# Designing a nanobody against an immunity protein

The target is an Immunity protein 63 domain-containing protein from Xanthomonadaceae.

Target sequence: MCDKLGHEWPLYAVPRHDGSPHVEVSGDQLSYVVTERGSEFERRTTTSQDDLLYWLTSDMVFSLAGHYELNHREAGRDFRRIMFARELELMGRINPAWRERKEAEILDILARHPYRDENEA

Starting nanobody, numbered sequentially along the chain: QVQLQESGGGLVQAGGSLRLSCAASGNISNYYNVGWYRQAPGKERELVAGIDIIMIPRYADSVKGRFTISRDNAKNTVYLQMNSLKPEDTAVYYCAVGNRFGSFSEKNFVYWGQGTQVTVSS

Predicted structure:
């Protein structure tokens, strides 16, 4: 699986060194890599095709949810409420296990940065 | 239009700490990613730390574990806590904001502060 994925991905994911992600394959290891001006800022490595697809899909879902939120804003409410709900909805349509994984990540974010609506004390 | 003003720079001995602040003139909480950049003499400006609109931080390898970025959206302020400072951290530090849909590439950062000098003596 990763050899087939890596064979196809290197043709499409040449690093552009502009902060966008690319994929690297080395043996059975798959890496999600972010570079800027030749410097590396992020690397996530896995032997699981599911992990790699989750990370790439998460980037797409984050962008779609962000655009959705801009078009459906609710005054006085933390914008993340709409964004996170949309991310979970999109992930659930794609892969129910990925919805649960995204929800755990969101709960972890909220534990450190609770929602804050405009009029809450 | 967003105006950014850094503060908290100065001279510190190696091993010391500084906390940089970046105050924004407008609401940046749900529109902008925020980055701290630095530029040492004769070098290109480089991203040190960034934080997105959902509060996920990222760090250059050279500062990971020593620096912490945070944002206080109620105060429209972003912070960079710099611990265990080294002489190679000496630079002008800039706060910058970029569109929430862009990557943390310098080209995507549209508003920049004037910079604050950090000098770490050995």
């Amino acid at each position: 699986m990763c050899d087939k994925l890596g064979h196809e991905w290197p043709l499409y994911a040449v690093p552009r060194h502009d902060g966008s992600p690319h994929v690297e394959v080395s043996g059975d290891q798959l890496s999600y890599v972010v570079t800027e001006r030749g410097s590396e800022f992020e690397r996530r490595t896995t032997t699981s095709q599911d992990d790699l697809l989750y990370w790439l899909t998460s980037d797409m879902v984050f962008s779609l949810a962000g655009h959705y939120e801009l078009n459906h804003r609710e005054a006085g409410r933390d914008f993340r409420r709409i964004m996170f709900a949309r991310e979970l909805e999109l992930m659930g349509r794609i892969n129910p296990a990925w919805r649960e994984r995204k929800e755990a990540e969101i709960l972890d974010i909220l534990a450190r940065h609770p929602y804050r609506d405009e009029n809450e004390a | 239009q967003v105006q950014l003003q850094e503060s908290g720079g100065g001279l510190v001995q190696a091993g010391g700490s500084l906390r940089l602040s970046c105050a924004a003139s407008g609401n940046i909480s749900n529109y902008y990613n925020v980055g701290w950049y630095r530029q040492a003499p004769g070098k290109e400006r480089e991203l040190v730390a960034g934080i997105d609109i959902i509060m996920i931080p990222r760090y250059a390898d050279s500062v990971k574990g020593r620096f912490t970025i945070s944002r206080d959206n109620a105060k429209n302020t972003v912070y960079l806590q710099m611990n265990s400072l080294k002489p190679e951290d000496t630079a002008v530090y800039y706060c910058a904001v970029g569109n929430r849909f862009g990557s943390f590439s310098e080209k995507n950062f549209v508003y920049w502060g004037q910079g604050t000098q950090v000098t770490v003596s050995s």

All structures and outcomes here come from computer prediction, not from laboratory measurement.

## Step 1

Problem: What happens when binder Phe101, in CDR3, is changed to Leu?

Solution: The replacement is predicted to be severely damaging. Phe101 rests against target Gly66, His67 and Leu70, whereas the variant cannot be placed reliably. The broad ring may cover this helix better than leucine can.

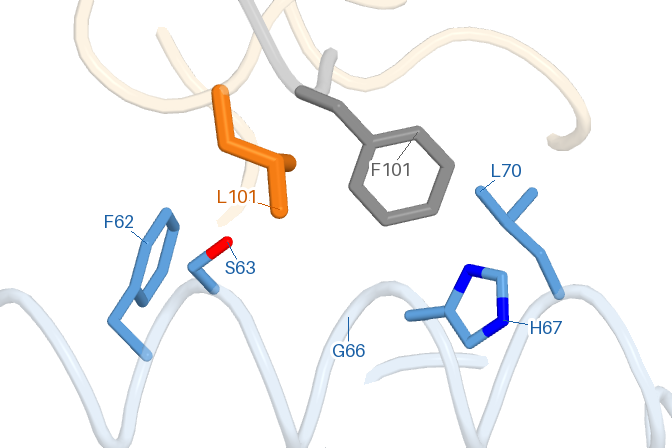
Phe101 to Leu near target Gly66, His67 and Leu70, with the old side chain gray, the new one orange and target residues blue. Each close-up shows one of several predicted models, with close polar atoms joined by dashes; the description keeps to bonds found in a majority of the models.

## Step 2

Problem: How does Ile53 to Gly, in the binder's CDR2, fare?

Solution: The calculation strongly disfavors it. Ile53 lies against target Phe79, and with glycine no dependable binding mode emerges. Losing a hydrophobic contact while loosening the loop could explain this.

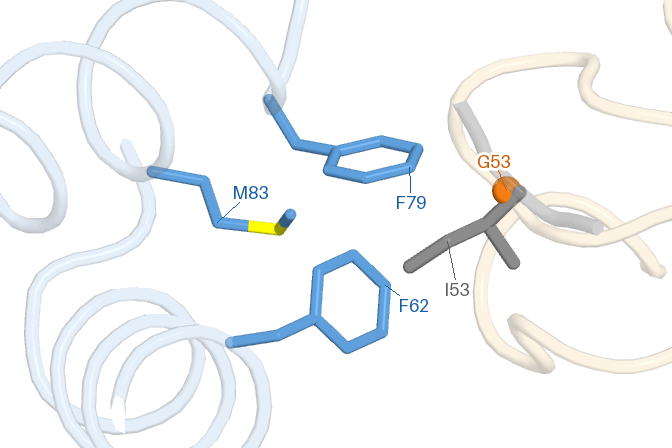
Ile53 to Gly near target Phe62, Phe79 and Met83.

## Step 3

Problem: What about binder Met55 to Phe, in the same loop?

Solution: This is predicted to be advantageous and becomes the running best. Methionine touches target His113; phenylalanine keeps that contact and reaches Arg80 too. A flat, rigid ring probably suits these planar side chains.

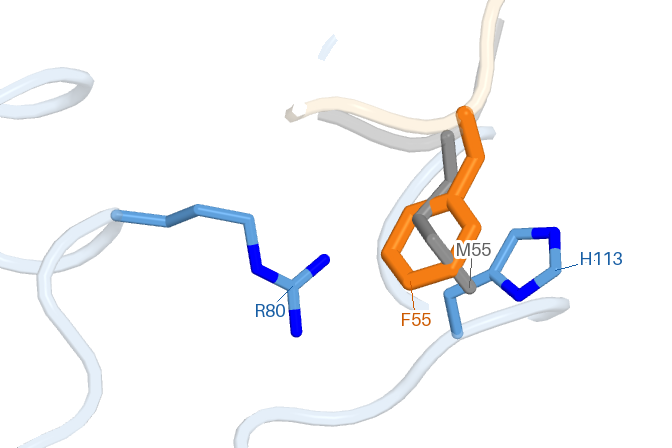
Met55 to Phe beside target Arg80 and His113.

## Step 4

Problem: With Phe55 in place, what does binder Ile53 to Tyr do?

Solution: It is disfavored by the calculation. Isoleucine now nestles against target Phe79 and Met83, but tyrosine meets Phe62 instead, with the nanobody bound differently. This hydrophobic spot seems to prefer a medium-sized side chain.

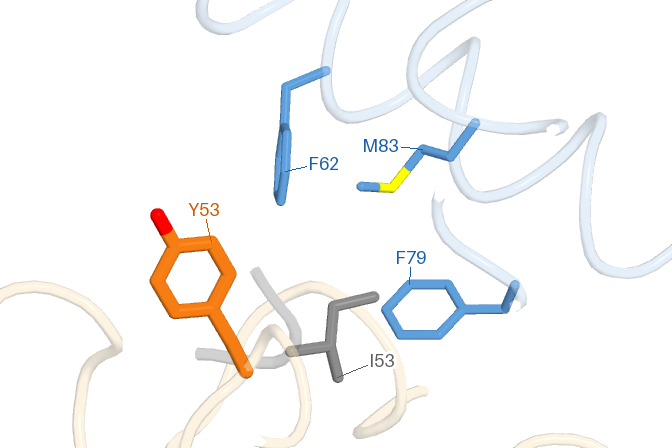
Ile53 to Tyr among target Phe62, Phe79 and Met83.

## Step 5

Problem: What follows from Asn30 to Asp in the binder's CDR1?

Solution: The prediction is that it is highly damaging. Asn30 leans on target Phe79, while the variant has no trustworthy placement. The shape hardly changes, so the added charge may matter, but the contacts cannot settle this.

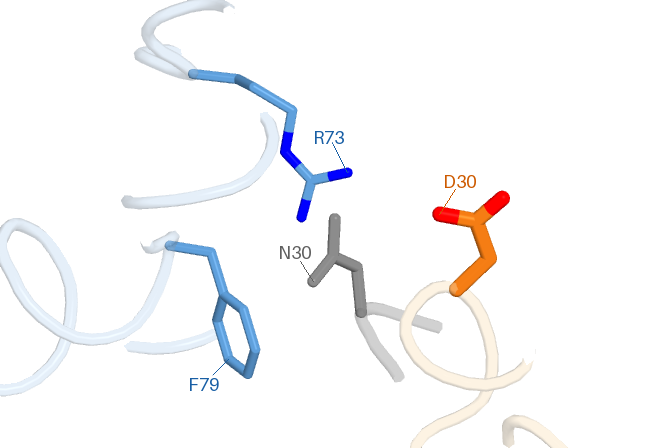
Asn30 to Asp near target Arg73 and Phe79, with the variant laid onto the earlier pose.

## Step 6

Problem: How does the binder respond to Arg100 to Tyr in CDR3?

Solution: The calculation heavily disfavors it. Despite nearby positive Arg73 on the target, arginine forms a salt bridge with Glu69, hydrogen-bonds to the Gly66 backbone and touches Leu70. Tyrosine holds no stable contact, and the nanobody shifts. The long, charged side chain appears to anchor it.

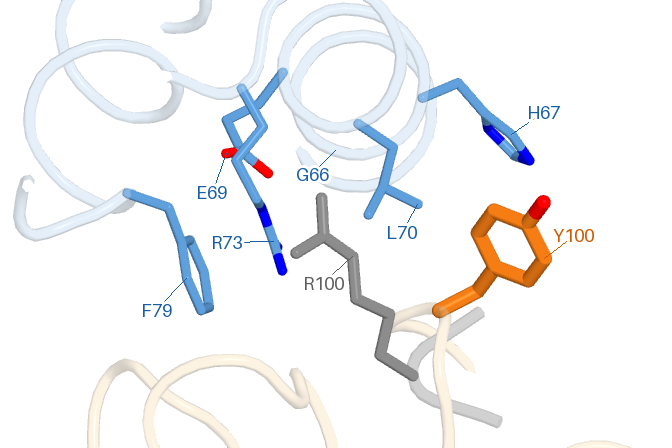
Arg100 to Tyr near target Gly66, Glu69, Leu70 and Arg73.

## Step 7

Problem: What if binder Asn30 to Asp comes together with Ser103 to Phe in CDR3?

Solution: The pair is favored by the calculation and becomes the running best. Asp30 stays against target Phe79 and adds a salt bridge with Arg73. Phe103 gives up serine's hydrogen bond to the target Asp18 backbone but spreads across Gly19, Ser20 and Pro21. Since Asp30 alone does badly, the ring probably matters, though it is never tested by itself.

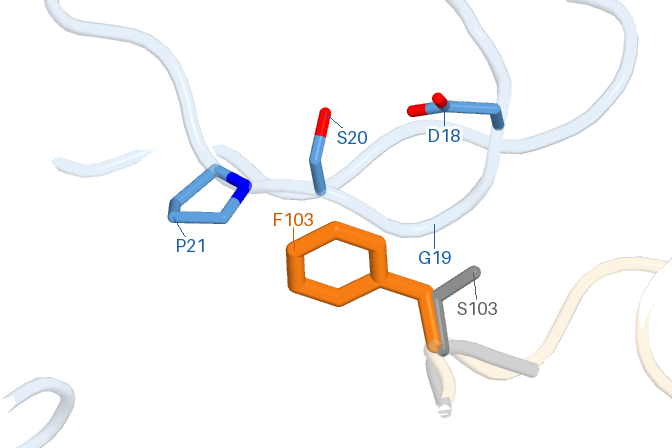
Ser103 to Phe beside target Asp18, Gly19, Ser20 and Pro21.

## Step 8

Problem: How do Ile56 to Tyr and Tyr59 to Arg fare together in the binder's CDR2?

Solution: They are predicted to be very damaging. Position 56 trades hydrophobic packing on target Ile109 for a hydrogen bond with Glu42, position 59 stays peripheral, and binder Phe55 loses target Arg80. The lost packing may be responsible, but neither replacement is isolated.

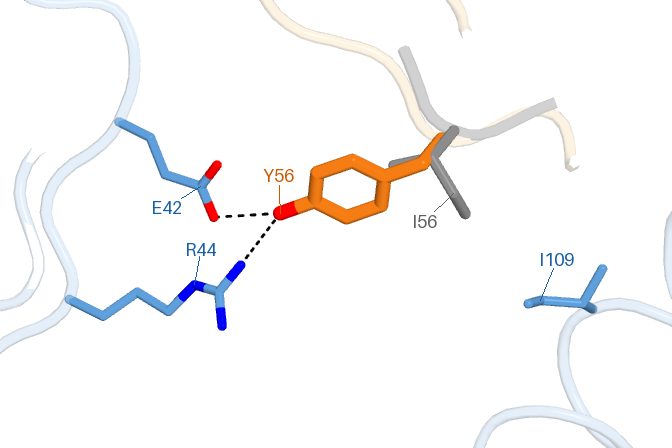
Ile56 to Tyr near target Glu42, Arg44 and Ile109.

## Step 9

Problem: What is the effect of binder Phe104 to Glu, in CDR3?

Solution: It is strongly disfavored by the calculation. Phenylalanine only grazes target Asp18, Gly19 and Glu36, and glutamate only Gly19, so direct contacts explain little. Binder Asp30 loses its packing on target Arg73 and Phe79, suggesting an indirect effect on how the loops sit.

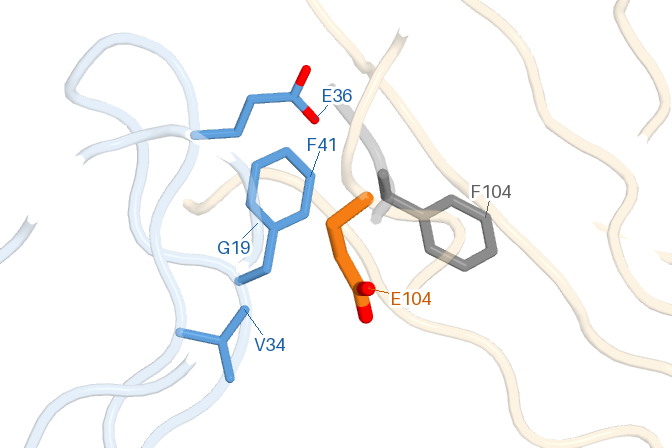
Phe104 to Glu near target Gly19, Val34, Glu36 and Phe41.

## Step 10

Problem: What does exchanging binder Ile54 for its isomer Leu do in CDR2?

Solution: Severe damage is predicted. Both residues touch target Phe62 and Phe84, but leucine swaps Arg80 for Ile109, and the CDR1 contacts rearrange. This site apparently reads shape as well as hydrophobicity.

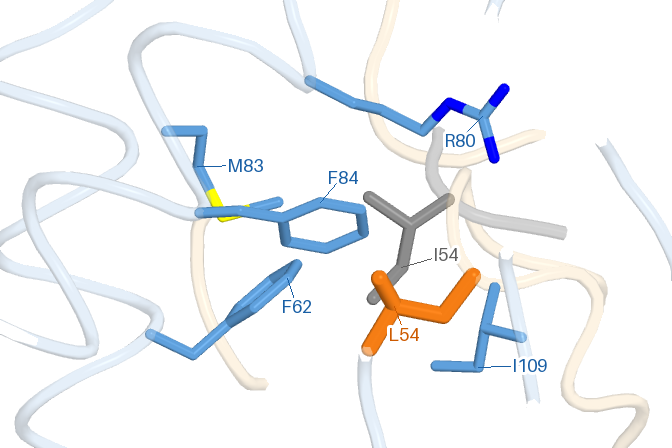
Ile54 to Leu among target Phe62, Arg80, Phe84 and Ile109.

## Step 11

Problem: How does binder Phe103 to Ile compare with the running best?

Solution: The calculation disfavors it by a wide margin. Isoleucine keeps target Gly19 and Ser20 but misses Pro21, while binder Asp30 loses its packing on target Arg73 and Phe79. Branching next to the backbone may fit this loop poorly.

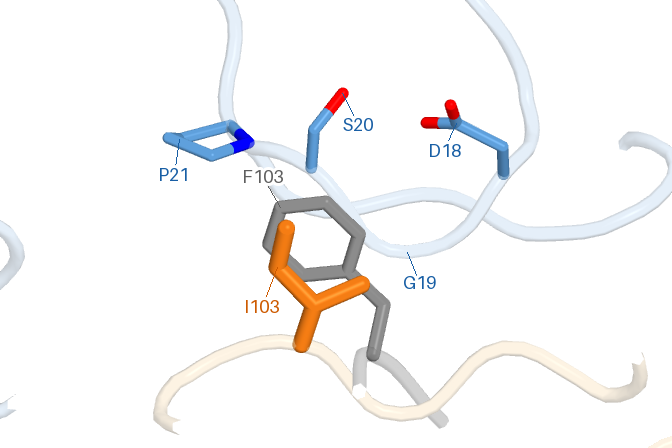
Phe103 to Ile beside target Gly19, Ser20 and Pro21.

## Step 12

Problem: What comes of Arg58 to Pro in the binder's CDR2?

Solution: It is predicted to be highly damaging. Proline presses against target Phe41, which arginine merely brushes, but binder Asp30 loses target Phe79 and its salt bridge with Arg73. Proline's constrained backbone may reposition the loops.

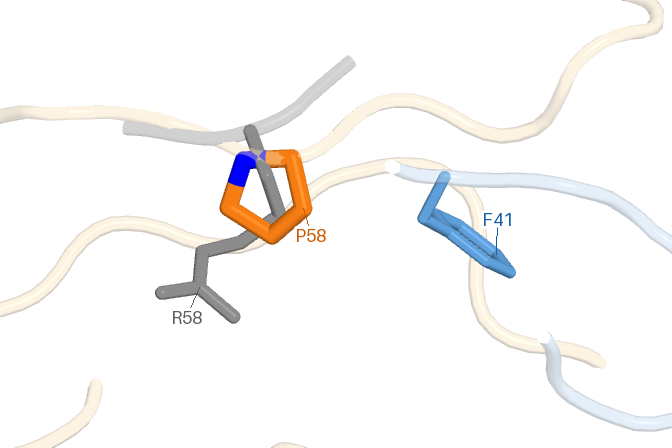
Arg58 to Pro beside target Phe41.

## Step 13

Problem: What if binder Phe55 to Trp accompanies Ser105 to Arg in CDR3?

Solution: The combination is heavily disfavored by the calculation. Trp55 keeps target His113 but loses Arg80. Arg105 only skims target Asp18, where serine sits snugly, and makes no salt bridge. Either side chain could be too large.

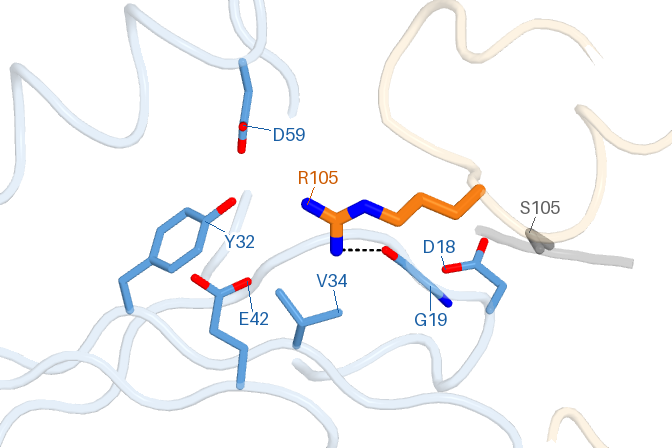
Ser105 to Arg near target Asp18 and Gly19, with the old binder laid onto the new pose.

## Step 14

Problem: What does adding a hydroxyl, with binder Phe104 to Tyr, do?

Solution: This is predicted to be very damaging. Like phenylalanine, tyrosine makes only glancing contact with the target, yet CDR1 rearranges. Taken with glutamate, this suggests that a nonpolar residue here helps shape the binder.

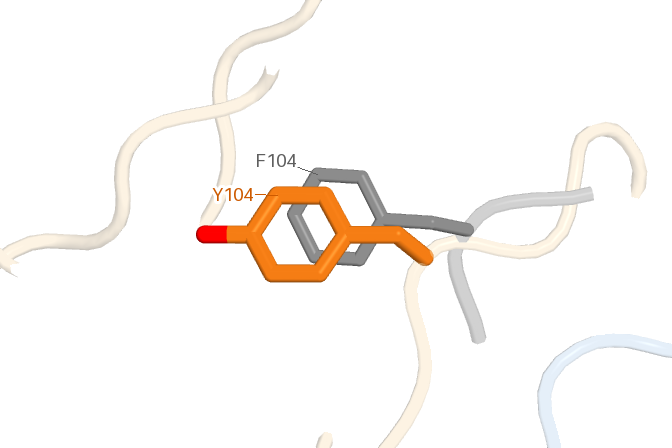
Phe104 to Tyr, with no target residue close enough to be drawn.

## Step 15

Problem: How does binder Phe101 to Leu fare in the present running best?

Solution: Again the calculation strongly disfavors it. Leucine keeps target Gly66 and His67 but exchanges Leu70 for Ser63, and binder Tyr31 also loses target Leu70. Similar outcomes in both backgrounds point to a need for the ring.

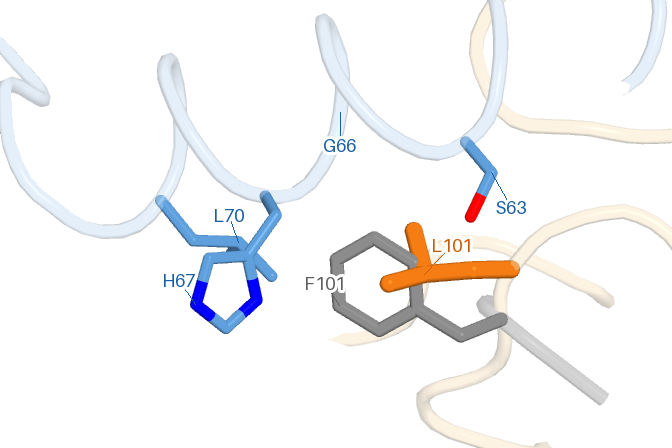
Phe101 to Leu near target Ser63, Gly66, His67 and Leu70.

## Step 16

Problem: What results from binder Tyr59 to Ile together with Phe103 to Gly?

Solution: The pair is predicted to be damaging. Position 59 remains marginal, glycine abandons target Gly19, Ser20 and Pro21, and binder Phe55 loses target Arg80. The missing ring is a plausible cause, though the replacements cannot be separated.

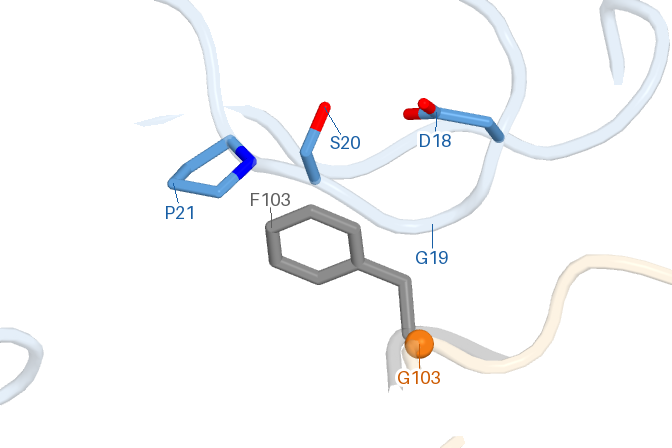
Phe103 to Gly beside target Asp18, Gly19, Ser20 and Pro21.

## Step 17

Problem: What happens with Tyr31 to Asp in the binder's CDR1?

Solution: The calculation favors it, making it the running best. Tyrosine lies against target Leu70 and Arg73 and hydrogen-bonds to the latter. Aspartate instead takes over the Arg73 salt bridge from binder Asp30, perhaps being better placed for it. Binder Arg100 also gains target Phe79, and binder Asp61 forms a backbone hydrogen bond with target Glu40.

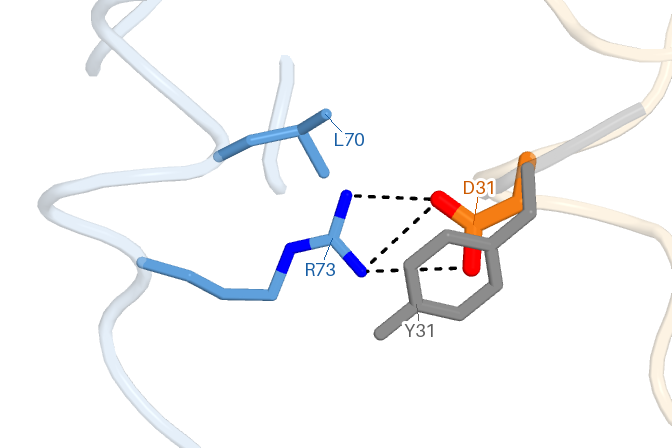
Tyr31 to Asp beside target Leu70 and Arg73.

## Step 18

Problem: With Asp31 in place, what does binder Phe103 to Leu do?

Solution: It is predicted to be tolerated, with little change, so Phe103 stays. Leucine covers target Asp18, Gly19 and Ser20 but misses Pro21, suggesting that neither a ring nor the Pro21 contact is essential. Leucine branches farther out than isoleucine, which may help, but they are tested in different backgrounds.

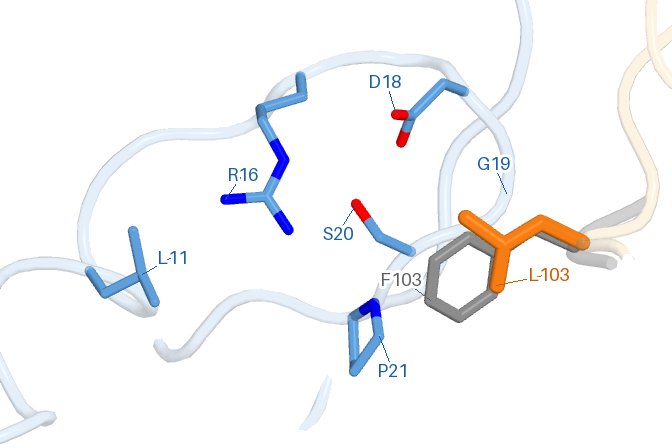
Phe103 to Leu near target Asp18, Gly19, Ser20 and Pro21.

## What this target wants

The best design, strongly favored over the start by the calculation, comes from step 17. It carries Asn30 to Asp, Tyr31 to Asp, Met55 to Phe and Ser103 to Phe.

Final sequence: QVQLQESGGGLVQAGGSLRLSCAASGNISDDYNVGWYRQAPGKERELVAGIDIIFIPRYADSVKGRFTISRDNAKNTVYLQMNSLKPEDTAVYYCAVGNRFGFFSEKNFVYWGQGTQVTVSS

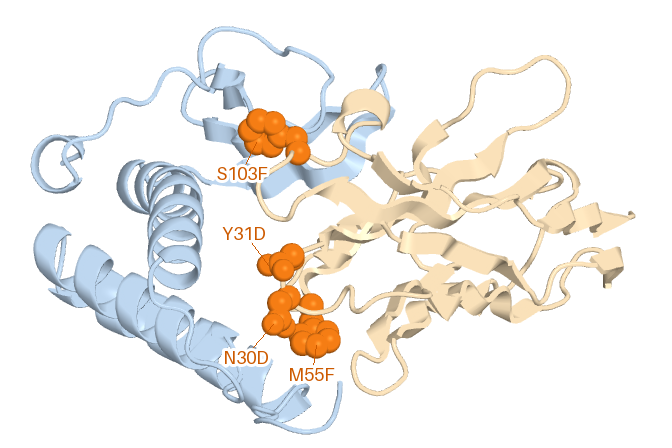
The final complex, with the target pale blue, the binder pale orange and side chains that differ from the start as orange spheres.

The predictions favor closely fitted hydrophobic residues in CDR2: Ile53 and Ile54 against the target patch around Phe62, Phe79, Met83 and Phe84, Phe55 on target His113, and Ile56 on target Ile109. In CDR3 they favor Phe101 along the target's Gly66 to Leu70 stretch, and Phe or Leu at 103 over its Gly19 loop.

Complementary charges complete the modelled interface: binder Asp31 with target Arg73, and binder Arg100 with target Glu69. Binder Glu44 and Glu106 also pair with target Arg37, and framework Leu47 and Ala60 meet target Phe41, though these positions are untested.

The predictions argue against Gly or Tyr at binder position 53, Leu at 54 or 101, Pro at 58, Tyr at 100, Ile at 103, and Glu or Tyr at 104. Asp30 is favored only in company with Phe103, and even a residue with little target contact, such as Phe104, may be costly to change.